# Binding a TonB C-terminal domain-containing protein

A surface built from strands and loops poses a mixed chemical problem: a partner must cover nonpolar side chains while replacing the water around any polar groups it buries. Here that surface belongs to a TonB C-terminal domain-containing protein from Comamonadaceae, and the partner is an 82-residue minibinder.

Target sequence: MEVTQGQTQYIREPRVTYPAMSKRLGEAGVVIVAVYFNNAGIPKRAEIFKSSGYDRLDQAARDAALSSQVTPFRQPGANEATVYLLKAPFNFTLTQ

Starting binder: MASLFSKKELMNREFLVRQIKKAGSVPDLVEELFRLSREFESESERRRFRREVREALKEVAPEYVEYFMAIEEQGKPFTARQ

Backbone model:
């Protein structure tokens, strides 16, 4: 698997909802998800690059990342096995 | 865009360290500092300022260095909907 970075834009941004149990328990933090896109801009794998310290928040971020889509990548020398890594930052802040 | 801080203050690492130390929410401050970086006129100034932010974070809030870098890459964080 070849991992690289390309310039792209979101067609569909990750949409993340604060888990209700996390709000109830006061769980908060930031998550960074490593999202691996194929050359068509479809996410194929996502893993937690930096945990919030709470599994529930981490999984919500990972699921949101897997629901995203970016514009196709155009890289000279790339093939169908080439993947593109983007690190997606998520903020779970309890406001109010 | 109007800012509470001058460019001279923003380029001062000791000043950034103080703001991070007294921030009520470091993630929120990090997002604001990224937005302010876009108001610099030249790419070299933006890169220098972003480097100063990263170094200030390394000093007093190293757990947020990668978060700021991810915001740099993506252009913004994704905030959880309440």
């Amino acid at each position: 698997m070849e991992v690289t970075q390309g310039q792209t834009q979101y067609i569909r941004e990750p949409r993340v909802t604060y888990p209700a149990m996390s709000k109830r328990l006061g769980e908060a933090g930031v998550v960074i998800v490593a999202v691996y896109f194929n050359n068509a801009g479809i996410p194929k794998r996502a893993e937690i690059f930096k945990s919030s310290g709470y599994d529930r928040l981490d999984q919500a971020a990972r699921d949101a990342a897997l629901s995203s889509q970016v514009t196709p990548f155009r890289q000279p020398g790339a093939n169908e096995a080439t993947v593109y890594l983007l690190k997606a930052p998520f903020n779970f802040t309890l406001t109010q | 865009m109007a800012s509470l801080f001058s460019k001279k203050e923003l380029m001062n690492r000791e000043f950034l360290v103080r703001q991070i130390k007294k921030a009520g929410s470091v993630p929120d401050l990090v997002e604001e500092l990224f937005r302010l970086s876009r108001e610099f006129e030249s790419e070299s100034e933006r890169r220098r300022f972003r480097r100063e932010v990263r170094e200030a974070l390394k000093e007093v809030a190293p757990e947020y260095v990668e978060y700021f870098m991810a915001i740099e890459e993506q252009g913004k964080p994704f905030t959880a909907r309440q």

All structures and binding outcomes here are predictions, with no measurements behind them. Each variant carries edits to the binder and is compared with the reference, the best design so far.

## The binder's helices and connecting loop

Is the P77I variant worse at binding the target than the starting design?

Result: No, it is predicted to be better, and it becomes the reference. The binder's loop proline rests against target P89, whereas isoleucine only grazes P89 and N91. The benefit may be indirect: binder D28 gains hydrogen bonds to target T93 and T95, and binder R81 bonds to the T95 backbone.

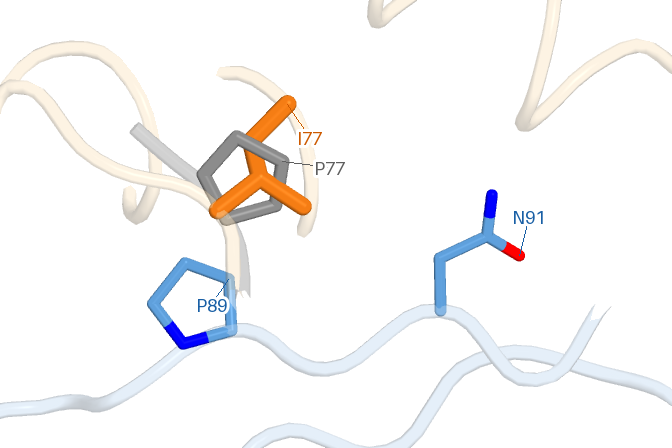
P77I, with the old side chain gray, the new one orange, and target P89 and N91 blue. Dashes in these pictures mark polar contacts in a single prediction; the discussion ignores those that don't recur across predictions.

Is Q74N worth synthesizing if the goal is tighter binding?

Result: Probably not; predicted binding looks unchanged, so the reference stays. In binder helix 5, glutamine lies against target K87 and P89. The shorter asparagine touches L86 and P89 and hydrogen-bonds to Y10 and the K87 backbone. Binder F78 loses contact with target A88, perhaps offsetting those gains.

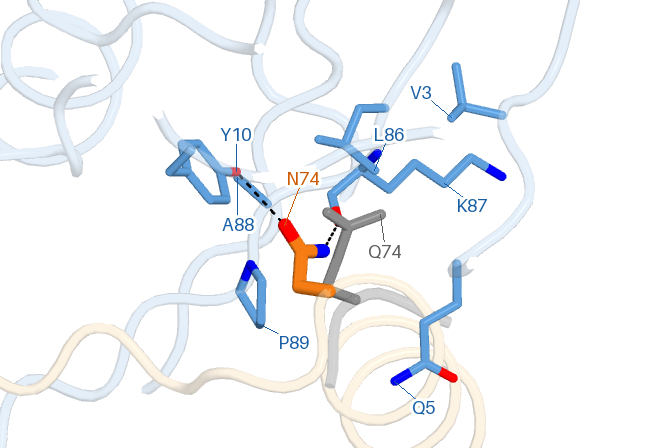
Q74N among target Y10, L86, K87 and P89.

What binding outcome is expected for P27E+Q74N+K76E?

Result: Likely severely impaired relative to the reference. Binder position 27 still touches target V30, and binder N74 again forms its hydrogen bonds. K76E, however, replaces a salt bridge to target E13 with neighbouring negative charges, and binder D28 loses its bonds to target N91, T93 and T95. Repulsion is a plausible cause, though not isolated.

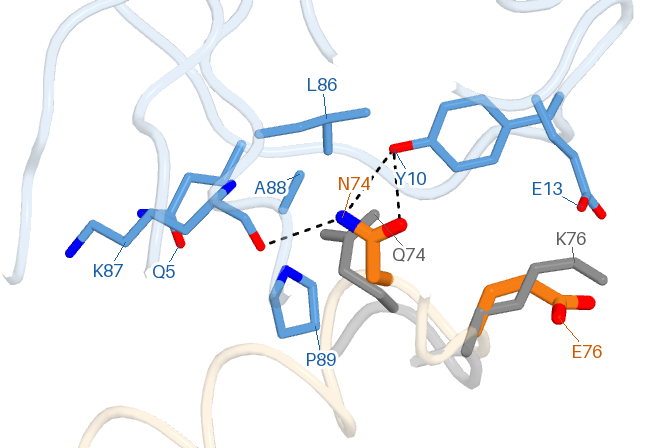
Q74N and K76E near target Y10, E13, K87 and P89.

Would D28Q+Y64F+E73Y compromise the binder's hold on the target?

Result: Yes, a large loss is predicted. In binder helix 3, D28 hydrogen-bonds to target N91, T93 and T95, but the longer, neutral glutamine only brushes T93. Binder F64 retains contact with target V30, while binder Y73 removes a like-charge pairing with target E2 and meets T4. The missing D28 bonds may outweigh that relief, although binder A80 and R81 also lose hydrogen bonds.

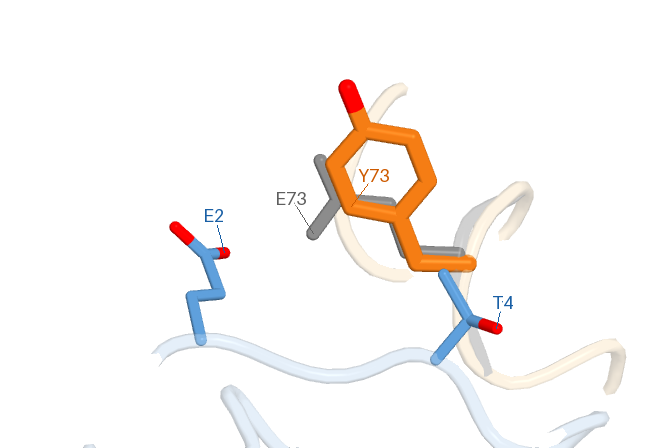
E73Y beside target E2 and T4.

## The binder's strand and its approach

Does P27L+F78L+R81P bind worse than the reference?

Result: Yes, it is predicted to be far worse, and no reliable bound arrangement emerges. In the reference, binder P27 touches target V30, binder F78 nestles among target Y10, E13, P14, A88, P89 and F90, and binder R81 lies on target T93. Leucine may fill the ring's space poorly, and proline may distort the strand, but the effects cannot be separated.

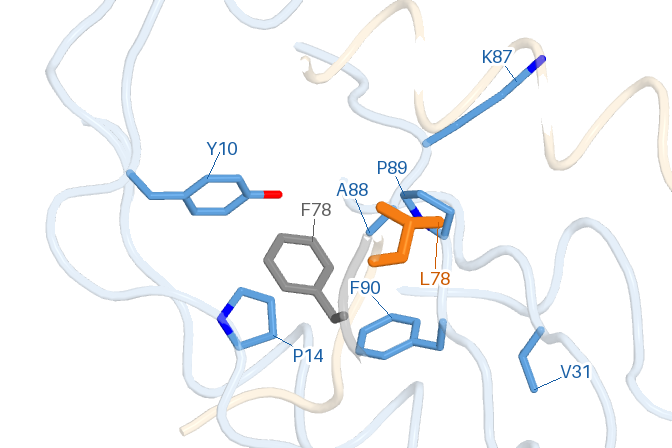
F78L, with the variant laid onto the earlier design's pose, near target Y10, P14, P89 and F90.

Is M69E+Q74N+I77P worth making for tighter binding?

Result: Yes, binding is predicted to improve, and this becomes the reference. Binder N74 adds hydrogen bonds to target Y10 and the K87 backbone, and both it and binder E73 now touch target L86. The restored binder P77 skims target P89, and position 69 has no lasting target contact before or after. Since Q74N alone made little difference earlier, the gain may depend on the other edits or on the combination.

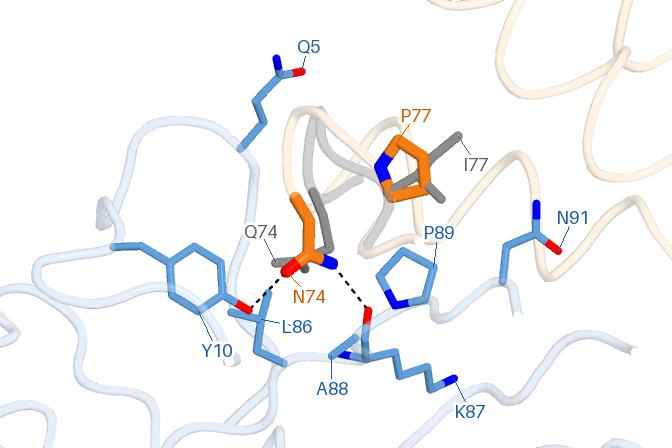
Q74N and I77P with target Y10, L86, K87, P89 and N91.

How is F78E+A80V+R81A expected to compare with the reference?

Result: Predicted binding is greatly impaired. Binder E78 keeps its backbone pairing but gives up most of the ring's packing and brings negative charge near target E13, a likely penalty. Binder V80 preserves alanine's contacts, while A81 loses arginine's bond to the target T95 backbone. Binder D28 also releases target T93 and T95, so several changes may contribute.

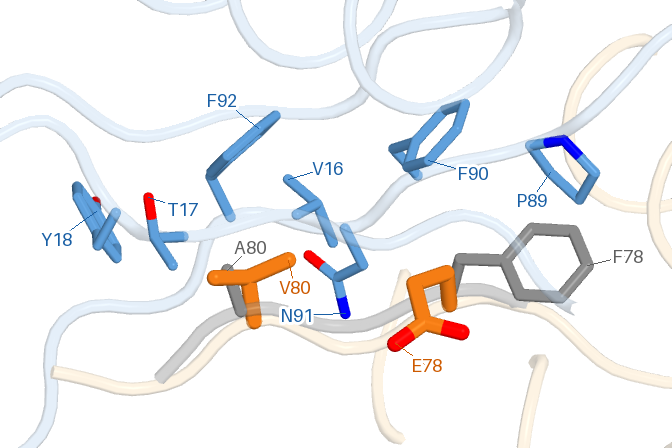
F78E and A80V against target V16, Y18, P89, F90 and F92.

Would R81I loosen the binder's hold?

Result: Yes, the modelled hold weakens. Arginine lies against target T93 and hydrogen-bonds to the T95 backbone. With isoleucine, the binder backbone pairs with target V16 and Y18 instead, and binder D28 loses its bonds to target T93 and T95. The new pairing apparently fails to compensate.

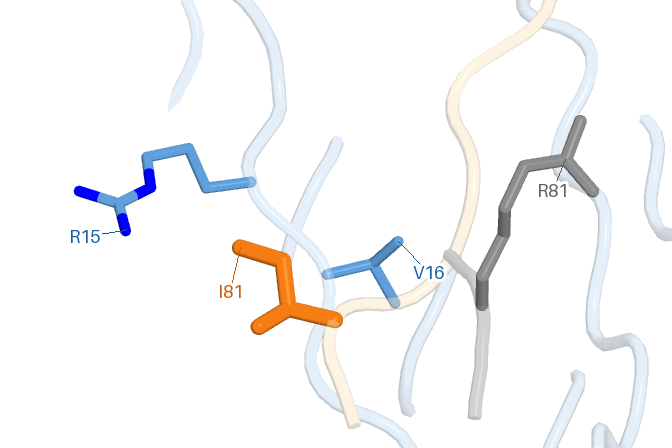
R81I, with the old binder laid onto the new pose, near target R15 and V16.

Is A80M a poorer binder than the reference?

Result: Yes, it is predicted to be worse. Alanine fits against target V16, Y18 and F92. Methionine keeps the backbone pairing but loses Y18, and binder D28 and R81 lose their hydrogen bonds to target T95. The longer side chain may nudge the strand's end out of position, despite new contacts from binder Q82.

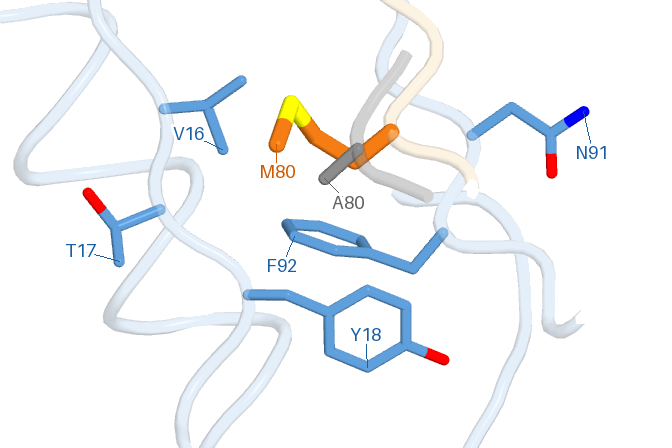
A80M beside target V16, Y18 and F92.

## Helix and strand contacts across the target sheet

Does Y64M merit synthesis as a route to tighter binding?

Result: Probably not; computed binding is about the same, and the edit is not kept. Tyrosine in binder helix 5 rests on target V30, which methionine scarcely reaches. This particular contact seems to contribute little.

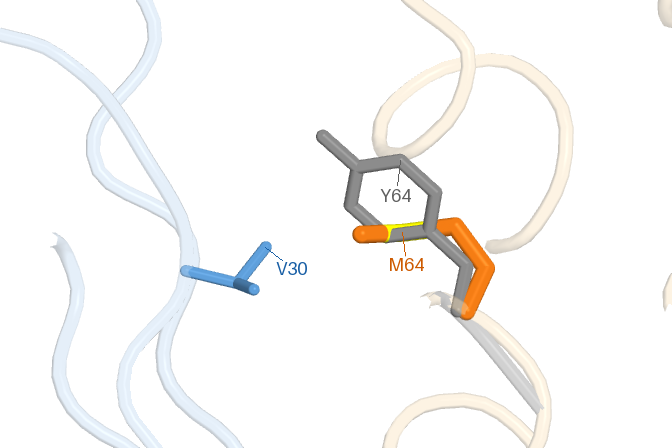
Y64M next to target V30.

What is the expected effect of R81V on binding?

Result: Likely impaired relative to the reference. Valine makes only glancing contact with target Y18, T93, T95 and Q96. Like isoleucine, it is branched and nonpolar, and it loses the hydrogen bond to the T95 backbone. Arginine's reach and hydrogen-bond donors therefore seem useful here.

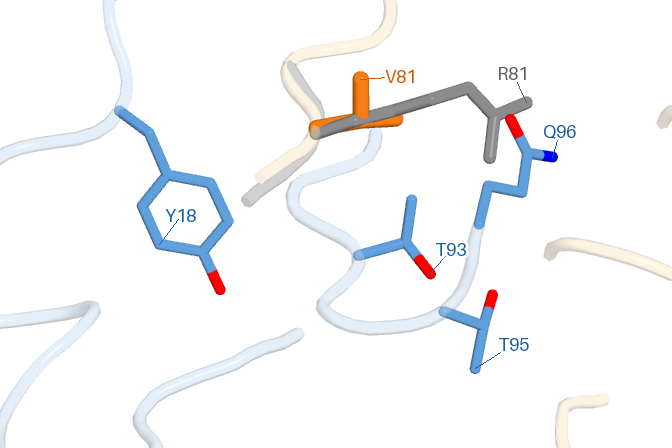
R81V near target Y18, T93, T95 and Q96.

Would E73I+N74D+F78Y compromise the interaction?

Result: Yes, it is predicted to do so severely, and the binder cannot be placed with confidence. In the reference, binder E73 and N74 touch target L86, N74 bonds to the target K87 backbone, and binder F78 sits by target Y10 and P14. Aspartate lacks asparagine's side-chain donor, and tyrosine adds a hydroxyl to a closely surrounded ring. Either could hurt, as could the isoleucine.

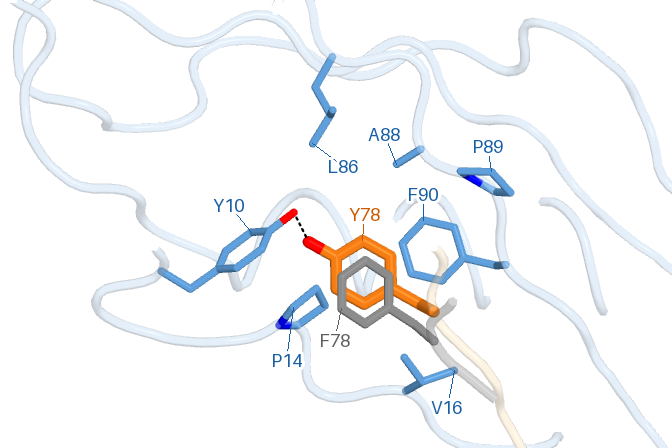
F78Y among target Y10, P14, V16, P89 and F90.

Is A70E+I71L+F78Y worse at binding than the reference?

Result: Yes, it is computed to be much worse, with a placement too uncertain to reveal new contacts. Binder A70, I71 and F78 all meet target P89 in the reference. A charged glutamate probably suits that nonpolar ring poorly. F78Y again accompanies a large loss, but is not tested alone.

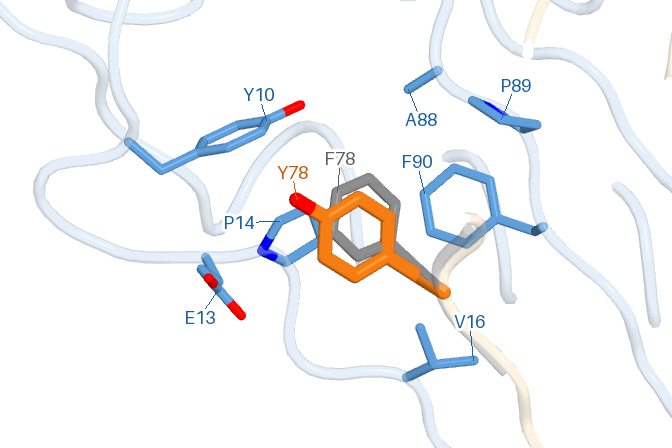
F78Y with target Y10, E13, P14, P89 and F90.

Is E66D worth making to strengthen binding?

Result: Probably not; the prediction is essentially unchanged, and the reference stays. The shorter aspartate keeps contact with target F49 but loses glutamate's salt bridge to target K50, suggesting that this bridge is dispensable.

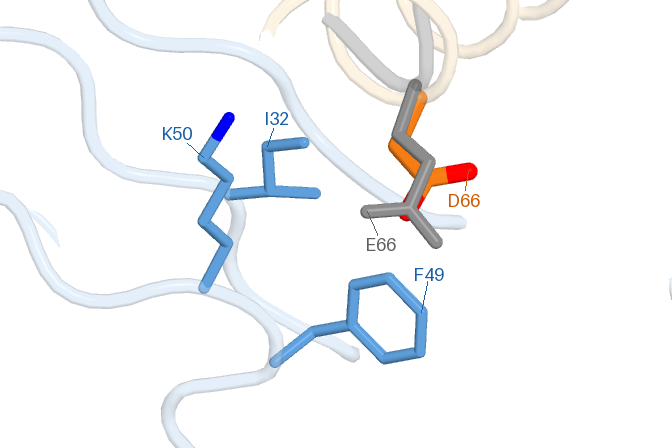
E66D near target I32, F49 and K50.

What outcome is expected from E72D?

Result: Predicted binding is impaired. Both acids only brush target Q5, so the direct contacts do not explain the loss. Elsewhere, binder E73 leaves target L86, and binder R81 loses its bond to the target T95 backbone. Aspartate's lower helix preference may unsettle helix 5.

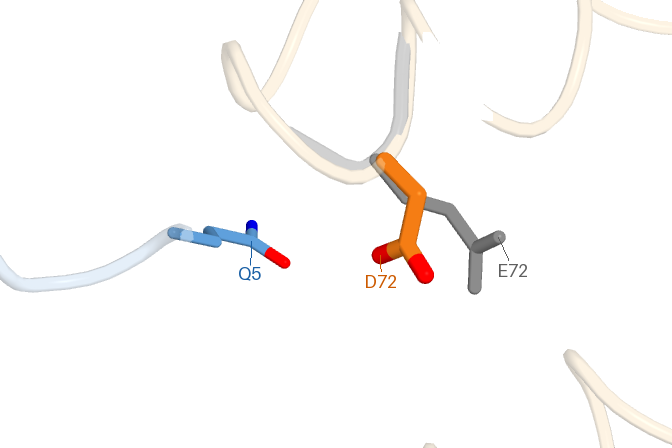
E72D beside target Q5.

Would Y67F+A70K+F78H weaken the binder's grip?

Result: Yes, a sharp weakening is predicted, with no dependable model of the complex. All the original residues contact target P89, and binder Y67 also reaches target V30. The edits remove a hydroxyl, replace alanine with a long cation and make the ring at 78 smaller and more polar. Together they may spoil the packing around P89.

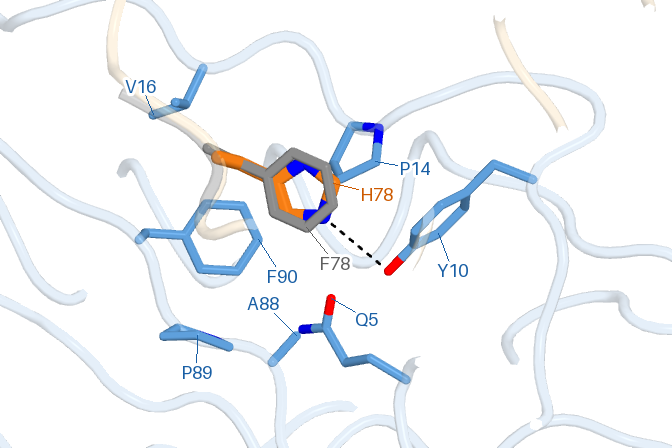
F78H among target Y10, P14, P89 and F90.

Does N74Y bind less well than the reference?

Result: Yes, it is predicted to bind far less well. Tyrosine contacts target I32, K87 and P89 but forfeits asparagine's hydrogen bonds to Y10 and the K87 backbone. The binder shifts, pulling its P27 off target V30 and its D28 away from target N91 and T93. Since both glutamine and asparagine fit here, the ring is probably too bulky.

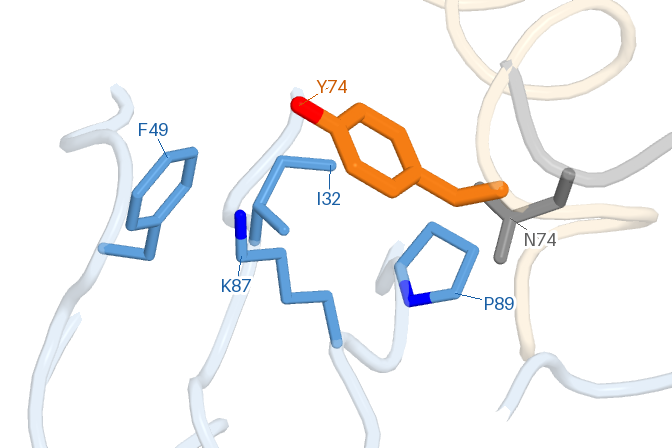
N74Y, with the old binder laid onto the new pose, near target I32, F49, K87 and P89.

Is A80P worth synthesizing for a tighter complex?

Result: No, it is expected to bind worse. Proline keeps alanine's packing against target V16, Y18 and F92 and adds T17, but the backbone hydrogen bonds to target N91 and T93 disappear. Proline has no backbone NH to donate, which probably disrupts the strand pairing.

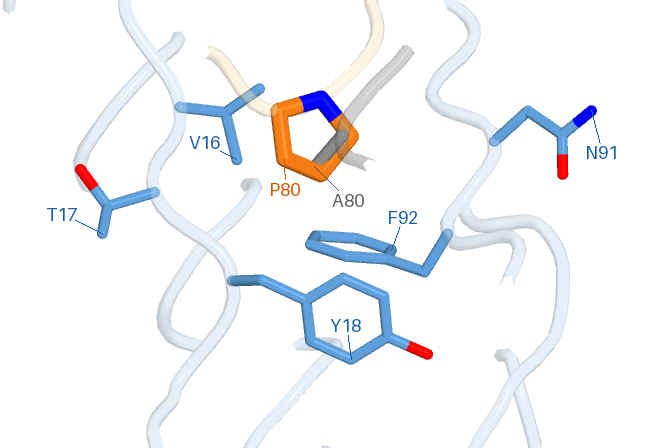
A80P beside target V16, T17, Y18, N91 and F92.

## The whole interface

The best design is the starting binder with M69E+Q74N, position 77 having returned to proline. It is predicted to bind far better than the start, and its interface is modelled with confidence.

Final binder: MASLFSKKELMNREFLVRQIKKAGSVPDLVEELFRLSREFESESERRRFRREVREALKEVAPEYVEYFEAIEENGKPFTARQ

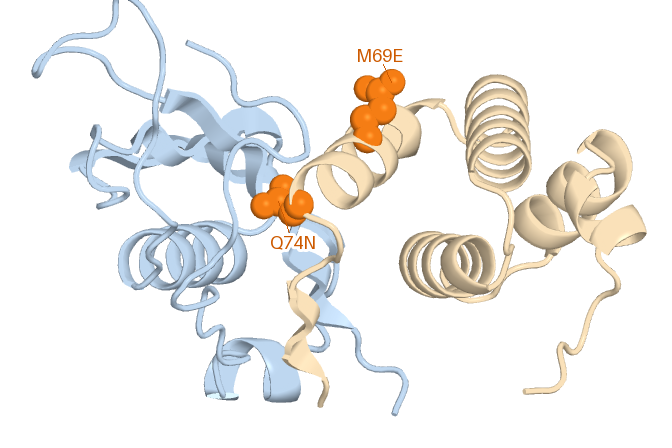
The final complex, with the target pale blue, the binder pale orange and the M69E and Q74N side chains as orange spheres.

The predictions favor a binder strand whose backbone pairs with target P89, N91 and T93. That strand does best with phenylalanine at 78 against target Y10, P14 and F90, a small alanine at 80 against target V16, Y18 and F92, and a long, hydrogen-bonding arginine at 81. The case for F78 rests on its contacts and on combined edits.

Elsewhere on the binder, they favor a compact amide at 74 and glutamate over aspartate at 72. With less certainty, they support D28 bonding to target N91, T93 and T95, a positive K76 beside target E13, and Y67, A70 and I71 forming a nonpolar cover for target P89. Binder positions 64 and 66 tolerate the single edits tried.

The changes to avoid are proline or methionine at binder position 80, branched nonpolar residues at 81, a bulky ring at 74 and, probably, negative charge near target E13 or charged side chains against target P89.